# Shaping a nanobody against glutaredoxin 1

Our target is glutaredoxin 1 from Alphaproteobacteria, a member of a family of small redox proteins. The site spans a helix, neighboring strands and adjoining loops.

Target sequence: MYDIYTRPNCVWCVRAKDLLSRKGIKFNDLDITNDDLRNDLKSKAPGIKTIPQIFMNGKRIGDYNDLVEHLKITNKI

Starting nanobody: QVQLVESGGALVQPGGSLRLSCAASGFTGNATLLRWYRQAPGKEREWVAGMFVEFGLTSYEDSVKGRFTISRDDARNTVYLQMNSLKPEDTAVYYCNVKYASEYWGQGTQVTVSS

Predicted starting complex, target first:
């Protein structure tokens, strides 16, 4: 299960969700305007300053470019 | 102070082997992505190998597959590149790149493959 930490008006967040949707890959959109989700992200990735942040089964993939690399290696794109 | 220090570069004959090391210090938290790049004189820097740390997932540029192996030693905060069956076209400065919150680069180590 993919989890994407997002924010409103974030172009790269839209691109990350579109990439997964085009491949039929399910994901959770975790909007960090919710304080609980923002704190959850901070706990999982201390020091992170950028959005989106993508996780798979609780393991951190990284940002949009890292997601693309990960999907290529695992033959999902 | 955050530092990455590569070592292990040397002059070696074709068919030989080298192991490069990249020692990381001063980092807090865990790296997410480890990479090796190389740059030959007059050429652009090119990606060689990578590892998604939490997934144990490795990948390689086509020309080094089966010859190079990326690995790491968590206890020593060190990334390795084992290079076997070296060819003259592997001659380059090799750089390690580590991603925590940000990306960090080492200074590079010279590998020369020549008879």
């Amino acid at each position: 299960m993919y989890d994407i930490y997002t924010r409103p008006n974030c172009v790269w967040c839209v691109r990350a969700k579109d990439l997964l949707s085009r491949k039929g890959i399910k994901f959770n959109d975790l909007d960090i305007t919710n304080d609980d989700l923002r704190n959850d992200l901070k706990s999982k990735a201390p020091g992170i300053k950028t959005i989106p942040q993508i996780f798979m089964n609780g393991k951190r993939i990284g940002d949009y470019n890292d997601l693309v690399e990960h999907l290529k290696i695992t033959n999902k794109i | 102070q955050v530092q990455l220090v590569e070592s292990g570069g040397a002059l070696v004959q074709p068919g030989g082997s080298l192991r490069l090391s990249c020692a990381a210090s001063g980092f807090t938290g865990n790296a997410t992505l480890l990479r090796w790049y190389r740059q030959a004189p007059g050429k652009e820097r090119e990606w060689v190998a990578g590892m998604f740390v939490e997934f144990g997932l490795t990948s390689y540029e086509d020309s080094v597959k089966g010859r190079f192996t990326i690995s790491r030693d968590d206890a020593r905060n060190t990334v390795y590149l084992q290079m076997n069956s070296l060819k003259p076209e592997d001659t380059a400065v090799y750089y390690c790149n580590v991603k925590y919150a940000s990306e960090y680069w080492g200074q590079g180590t010279q590998v020369t493959v020549s008879s």

The target's helix presents Asp66, Glu69, His70, Ile73 and Thr74, its strands Met56 and Lys59 through Gly62, and its loops Ala45 through Ile48 and Asp63. Numbering is sequential along each chain, with no antibody scheme.

Every structure and outcome here is computed, and none has been checked by experiment. Each trial mutates the best nanobody so far, the parent sequence.

## 1. Positions 52 and 100

The binder's Phe52, in CDR2, rests on target Ile61, Asp66, Glu69, His70 and Ile73, while Tyr100, in CDR3, grazes Arg60. What happens with leucine in place of Phe52 and glutamate in place of Tyr100?

Predicted binding hardly changes, and the parent sequence stays. Leucine keeps only His70 and Ile73, and glutamate finds no steady partner. Binder Arg35 loses its salt bridges, but Thr32 and Leu33 gain helix contacts that may compensate.

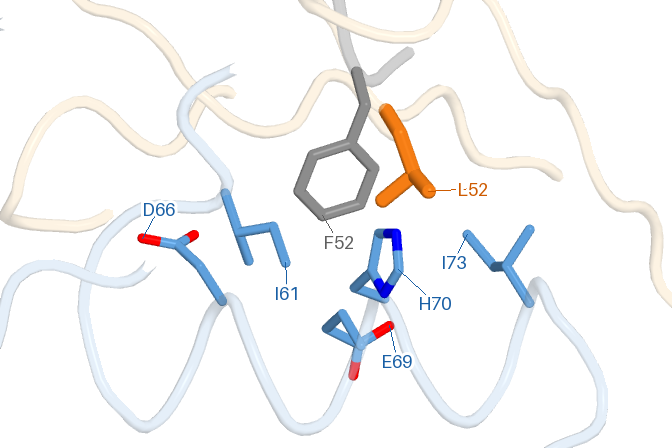
Leucine (orange) in place of Phe52 (gray), with target Ile61, Asp66, Glu69, His70 and Ile73 in blue. Throughout, dashed lines are the polar contacts of just the one model drawn; some don't hold up in repeat predictions, and the text doesn't count them.

## 2. Positions 34 and 101

The binder's Leu34, in CDR1, has no lasting target contact, and Ala101, in CDR3, lies against target Gly47 and Ile48. What about alanine in place of Leu34 and glycine in place of Ala101?

The pair is predicted to strengthen binding and is carried forward. Glycine only brushes Ile48, but binder Tyr100 now meets that residue and hydrogen-bonds to the target's Pro46 backbone, while binder Leu57 reaches Thr74. Glycine may let CDR3 settle, though either mutation could be responsible.

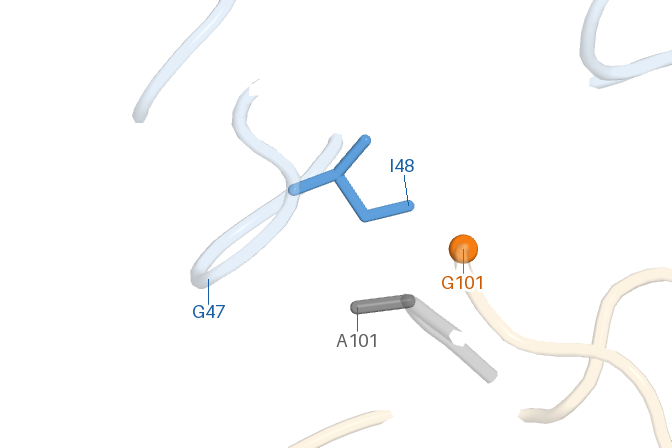
Glycine in place of Ala101, beside target Gly47 and Ile48.

## 3. Positions 35 and 100

In CDR1, Arg35 forms a salt bridge with target Glu69, and Tyr100 now touches target Pro46, Ile48 and Arg60. How do lysine in place of Arg35 and tryptophan in place of Tyr100 fare?

They come out behind in the prediction. Lysine keeps the bridge, but tryptophan touches only Gly47. Losing tyrosine's hydrogen bond and packing is a plausible cause, although lysine may contribute.

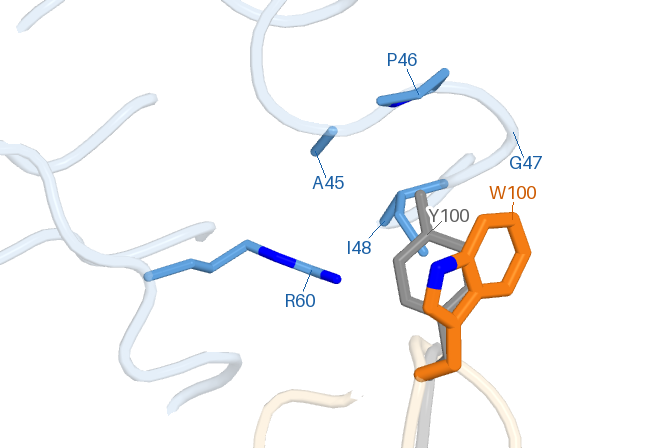
Tryptophan in place of Tyr100, with target Ala45 through Ile48 and Arg60.

## 4. Positions 35 and 100

Again, binder Arg35 holds target Glu69, and Tyr100 holds the target's Pro46 loop. What if we put glutamine in place of Arg35 and leucine in place of Tyr100?

The modelled interface deteriorates sharply. Glutamine makes no stable contact, and leucine only skims target Ile48 and Arg60. Removing both the charge and the hydroxyl-bearing ring probably loosens separate anchors at once.

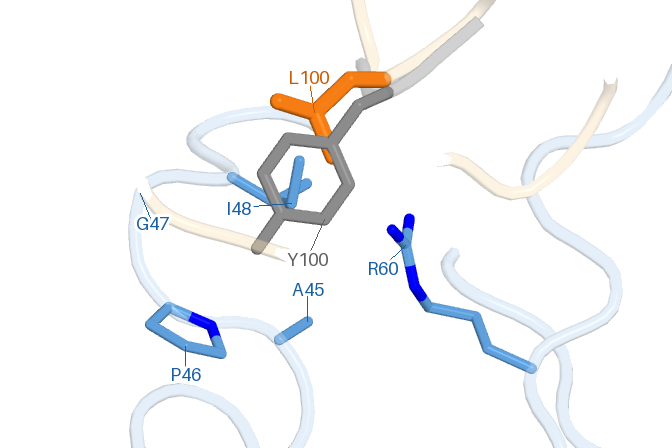
Leucine in place of Tyr100, near target Pro46, Ile48 and Arg60.

## 5. Positions 52 and 57

In CDR2, Phe52 spans the target's Ile61 and helix, while Leu57 covers target His70, Ile73 and Thr74. What follows from leucine in place of Phe52 and tyrosine in place of Leu57?

This is computed to be strongly unfavorable. Leu52 retains His70 and Ile73, Tyr57 only Thr74, and binder Glu54 and Ser59 lose their contacts. The altered shapes seem to unseat CDR2.

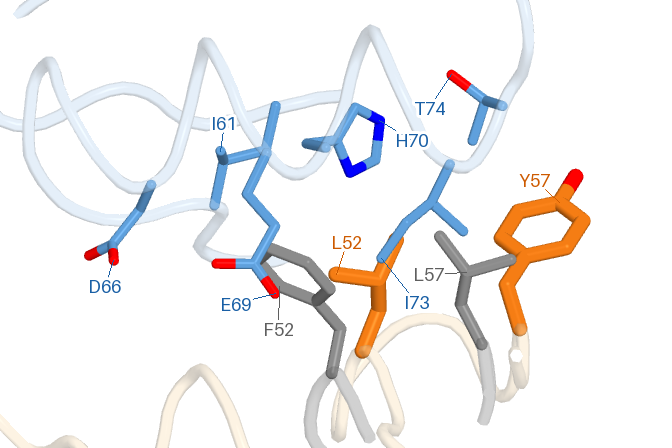
Leucine in place of Phe52 and tyrosine in place of Leu57, near target Ile61, His70, Ile73 and Thr74.

## 6. Position 52

Now take the binder's Phe52 alone, lying across the target's Ile61 and helix. What does asparagine in place of Phe52 do?

It is predicted to weaken binding greatly. Asparagine scarcely reaches target Ile61 and His70, and binder Glu54 and Leu57 also lose contacts. A small polar group apparently cannot replace the ring's broad surface.

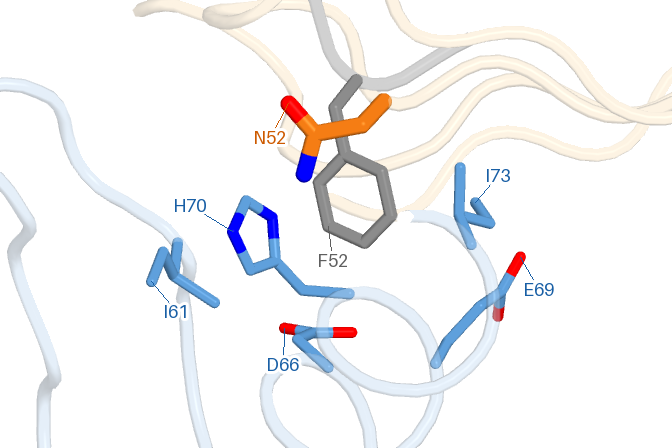
Asparagine in place of Phe52, with target Ile61, Asp66, Glu69, His70 and Ile73.

## 7. Positions 33 and 55

CDR1's Leu33 touches target Asp66, and CDR2's Phe55 nestles among target Met56, Lys59, Ile61 and His70. What would you expect of valine in place of Leu33 and tryptophan in place of Phe55?

The prediction is about level, so neither is kept. Valine nearly loses Asp66, while tryptophan preserves the packing and adds a hydrogen bond to the target's Arg60 backbone. Another aromatic seems tolerable here, though gain and loss may cancel.

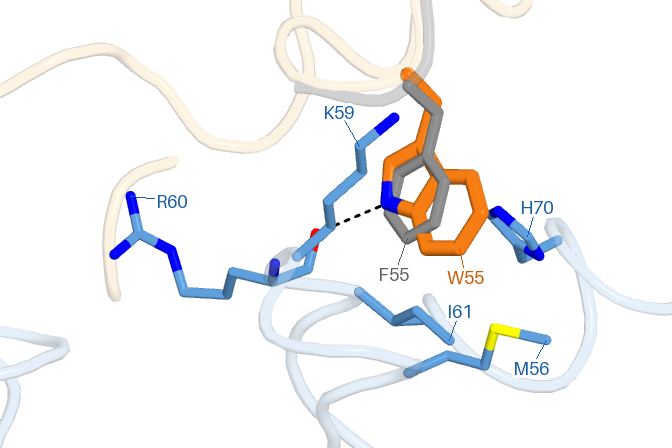
Tryptophan in place of Phe55, among target Met56, Lys59, Arg60, Ile61 and His70.

## 8. Position 32

The binder's Thr32, in CDR1, hydrogen-bonds to target Arg60. Does asparagine in place of Thr32 make a difference?

The modelled interface improves, and Asn32 joins the parent sequence. It lies against target Arg60 and Ile61 and hydrogen-bonds to the Ile61 backbone and Asp66. Its amide probably has the reach to link strand and helix.

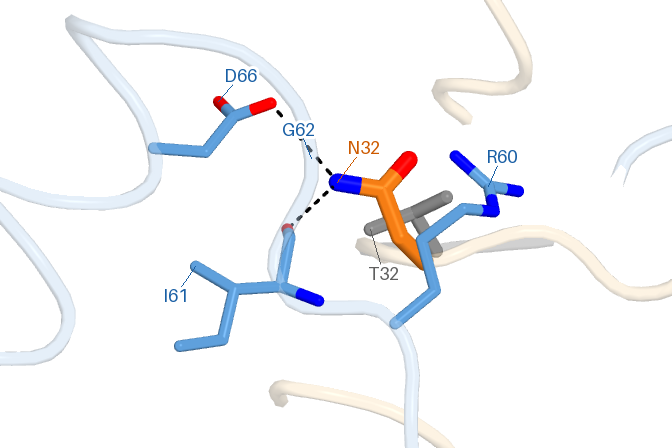
Asparagine in place of Thr32, with target Arg60, Ile61, Gly62 and Asp66.

## 9. Positions 35 and 99

Binder Arg35 pairs with target Glu69, and CDR3's Lys99 forms salt bridges with target Asp63 and Asp66. What comes of isoleucine in place of Arg35 and aspartate in place of Lys99?

The variant is far less likely to bind, by the model, which cannot place it reliably. Presumably the acidic patch loses its positive partners and repels the new aspartate.

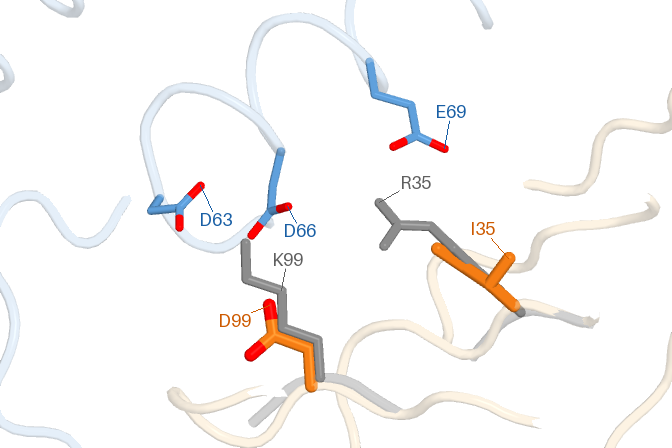
Isoleucine in place of Arg35 and aspartate in place of Lys99, overlaid on the earlier pose near target Asp63, Asp66 and Glu69.

## 10. Positions 30 and 52

CDR1's Asn30 hydrogen-bonds through its backbone to target Arg60, and Phe52 still spans the target's strand and helix. How about glutamate in place of Asn30 and glutamine in place of Phe52?

The combination is computed to be unfavorable. The backbone bond survives, and glutamine hydrogen-bonds to target His70 and touches Ile73. However, the ring's other contacts and binder Arg35's salt bridge vanish, making position 52 the likelier cause.

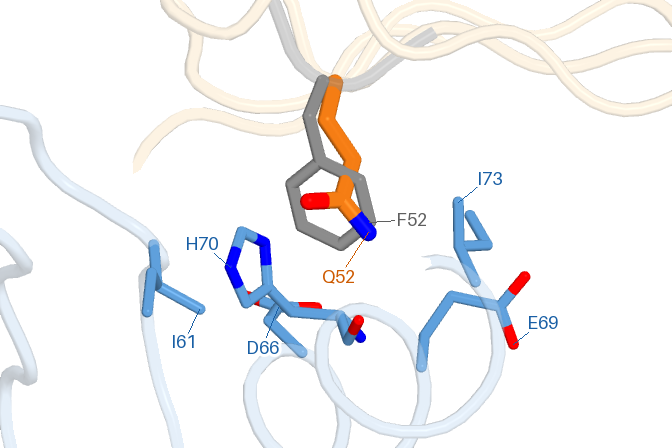
Glutamine in place of Phe52, near target Ile61, Glu69, His70 and Ile73.

## 11. Positions 35 and 55

Binder Arg35 bridges to target Glu69, while Phe55 sits against the target's strands and His70. Where do aspartate in place of Arg35 and tryptophan in place of Phe55 take us?

The design falls far behind in the prediction, with no dependable binding geometry. Since tryptophan is tolerated in trial 7, suspicion falls on aspartate, whose negative charge would face Glu69.

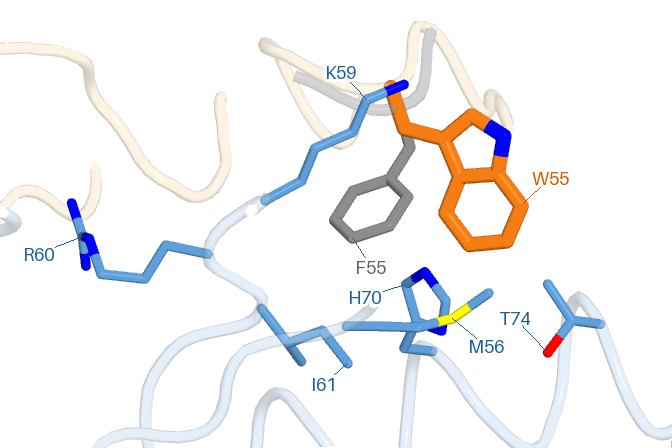
Tryptophan in place of Phe55, overlaid on the earlier pose near target Met56, Lys59, Ile61 and His70.

## 12. Positions 55 and 101

Binder Phe55 contacts target Met56, Lys59, Arg60, Ile61 and His70, and Gly101 grazes target Ile48. What happens with methionine in place of Phe55 and threonine in place of Gly101?

Predicted binding weakens. Methionine misses Met56 and Arg60. Threonine leans on Ile48, but binder Thr28 loses its hydrogen bond to the target's Pro46 backbone. Both the missing ring and crowding at the loop could matter.

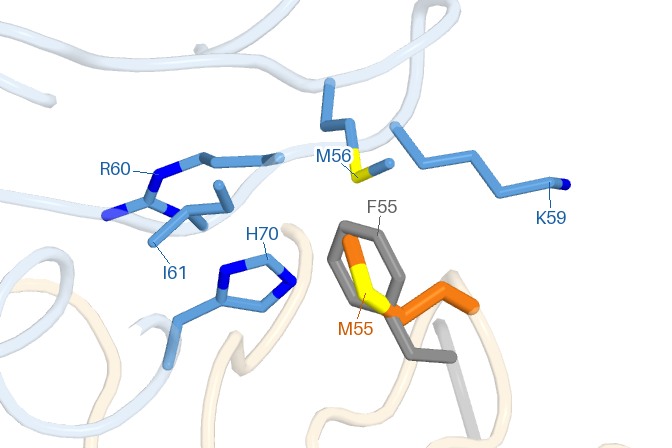
Methionine in place of Phe55, among target Met56, Lys59, Arg60, Ile61 and His70.

## 13. Positions 31 and 54

CDR1's Ala31 brushes target Arg60, while CDR2's Glu54 touches target Lys59 and hydrogen-bonds to the Arg60 backbone. What about proline in place of Ala31 and alanine in place of Glu54?

This pair comes out ahead in the prediction and enters the parent sequence. Proline still only brushes Arg60, and alanine keeps Lys59 without the hydrogen bond. The contacts do not explain the gain, though proline might stiffen CDR1.

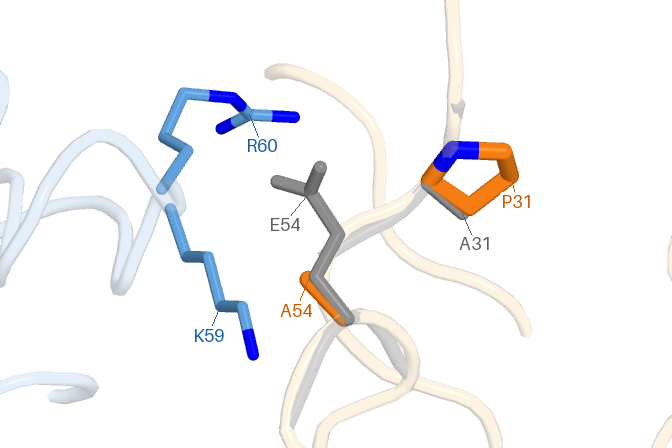
Proline in place of Ala31 and alanine in place of Glu54, beside target Lys59 and Arg60.

## 14. Positions 52 and 55

The binder's Phe52 and Phe55 both press on target Ile61 and His70. What results from arginine in place of Phe52 and isoleucine in place of Phe55?

Binding is predicted to weaken drastically, and no trustworthy arrangement emerges. Removing both rings while introducing a charge probably dismantles the nonpolar center of the interface.

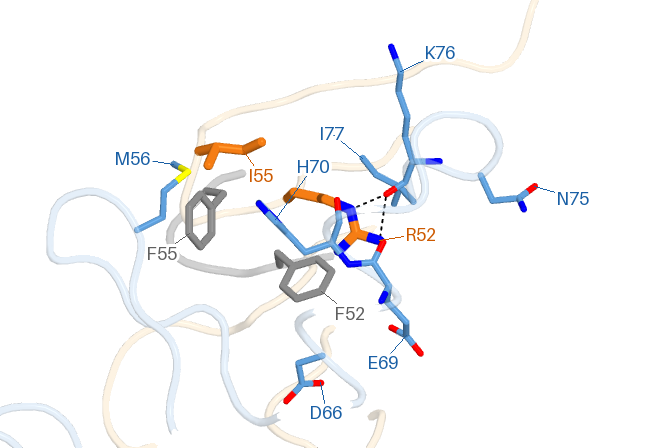
Arginine in place of Phe52 and isoleucine in place of Phe55, with target residues including Met56, Asp66, Glu69 and His70.

## 15. Position 35

Consider the binder's Arg35 alone, with its salt bridge to target Glu69. How does tyrosine in place of Arg35 compare?

By the model, it is less likely to bind. Tyrosine hydrogen-bonds to Glu69, and binder Thr28 and Asn32 gain contacts while Asn30 and Ser59 lose theirs. A neutral hydrogen bond appears to be an incomplete substitute for the charge pair.

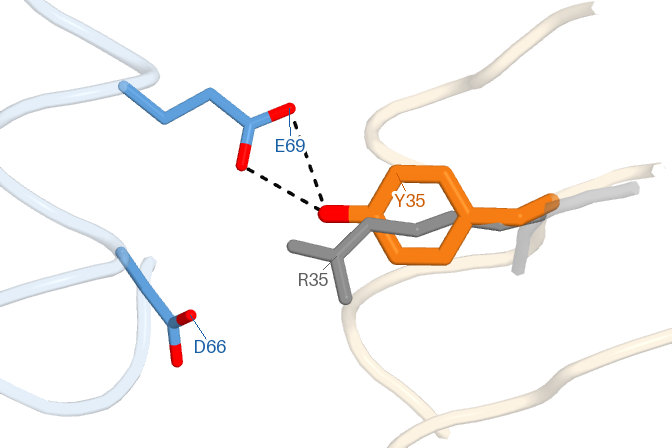
Tyrosine in place of Arg35, near target Asp66 and Glu69.

## 16. Positions 35 and 52

Binder Arg35 and Phe52 both meet target Glu69, the ring also reaching across to Ile61. What do lysine in place of Arg35 and leucine in place of Phe52 do together?

The modelled interface deteriorates badly. Lysine keeps the bridge, but leucine holds only target His70 and Ile73, both of which binder Leu57 loses. Thinner CDR2 packing is a likely cause, though the level result in trial 1 suggests that leucine's cost depends on the surrounding sequence.

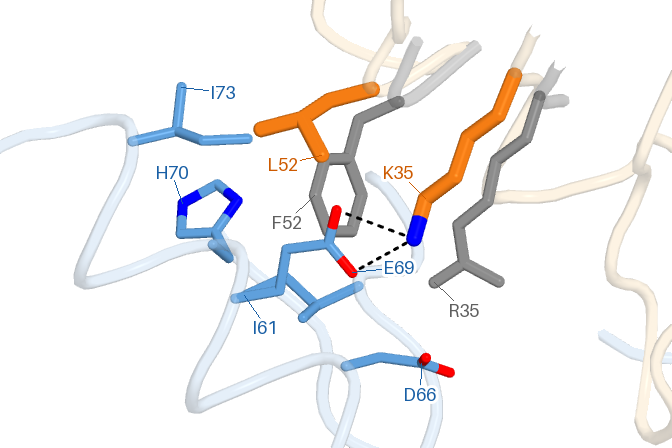
Lysine in place of Arg35 and leucine in place of Phe52, near target Ile61, Glu69, His70 and Ile73.

## 17. Position 55

The binder's Phe55 lies among target Met56, Ile61 and His70, alongside Lys59 and Arg60. What would lysine in place of Phe55 do?

It is computed to be highly unfavorable, leaving the nanobody's placement uncertain. Lysine probably sacrifices the ring's packing while bringing positive charge near Lys59 and Arg60.

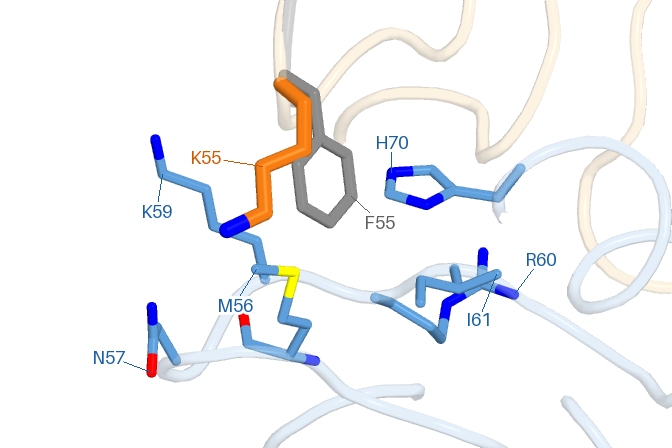
Lysine in place of Phe55, overlaid on the earlier pose near target Met56, Lys59, Arg60, Ile61 and His70.

## 18. Position 54

The binder's Ala54 rests against target Lys59. Does serine in place of Ala54 matter?

Predicted binding is essentially unchanged, and alanine stays. Serine makes the same contact, and its hydroxyl seems to add nothing.

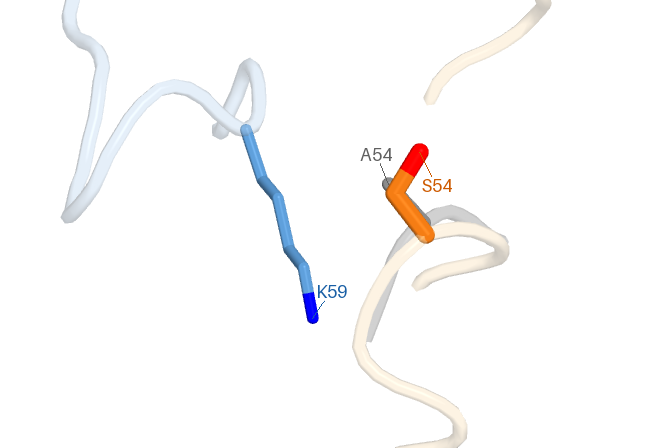
Serine in place of Ala54, beside target Lys59.

## 19. Position 101

The binder's Gly101 makes only glancing contact with target Ile48. What happens with phenylalanine in place of Gly101?

It comes out far behind in the prediction. The ring reaches target Ala45, Gly47, Ile48 and Arg60, and binder Arg35 and Tyr100 gain polar contacts. Yet binder Thr28 and Asn30 lose hydrogen bonds, and Asn32 loses its packing against target Ile61. Bulk here probably displaces CDR1, costing more than the new contacts repay.

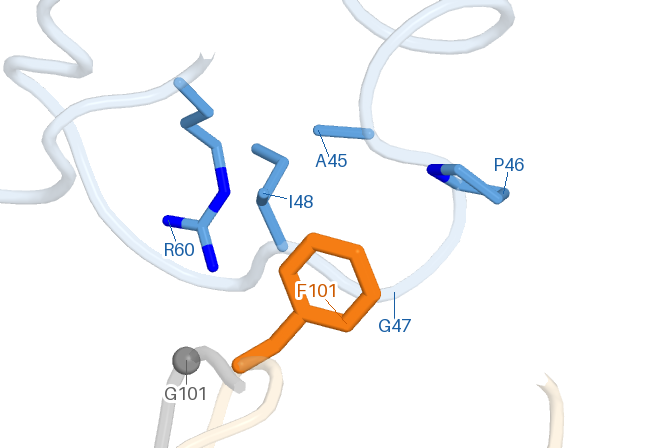
Phenylalanine in place of Gly101, with target Ala45 through Ile48 and Arg60.

## What does this target want?

The best design comes from trial 13 and is predicted to bind far better than the starting nanobody. It carries Pro31, Asn32, Ala34, Ala54 and Gly101, and its interface is modelled with confidence.

Final sequence: QVQLVESGGALVQPGGSLRLSCAASGFTGNPNLARWYRQAPGKEREWVAGMFVAFGLTSYEDSVKGRFTISRDDARNTVYLQMNSLKPEDTAVYYCNVKYGSEYWGQGTQVTVSS

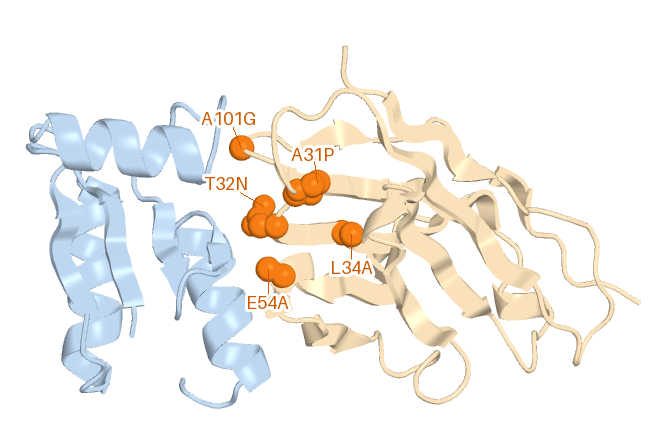
The final complex, with the target pale blue, the binder pale orange and the changed side chains as orange spheres.

The predictions favor aromatic rings at binder positions 52 and 55, covering target Ile61 and His70, with binder Leu57 extending along the helix. They favor positive charge at binder Arg35 and Lys99, facing target Glu69, Asp63 and Asp66, although Lys99 is never changed alone. They also reward hydrogen bonds to the target's backbone, from binder Asn32 to Ile61 and probably from Tyr100 to Pro46. Small side chains suffice at binder position 54, and glycine appears to suit 101.

By the model, the things to avoid in the binder are polar or charged replacements for the CDR2 rings, neutral or acidic residues opposite the target's acidic patch, and bulk at position 101, even when it adds contacts.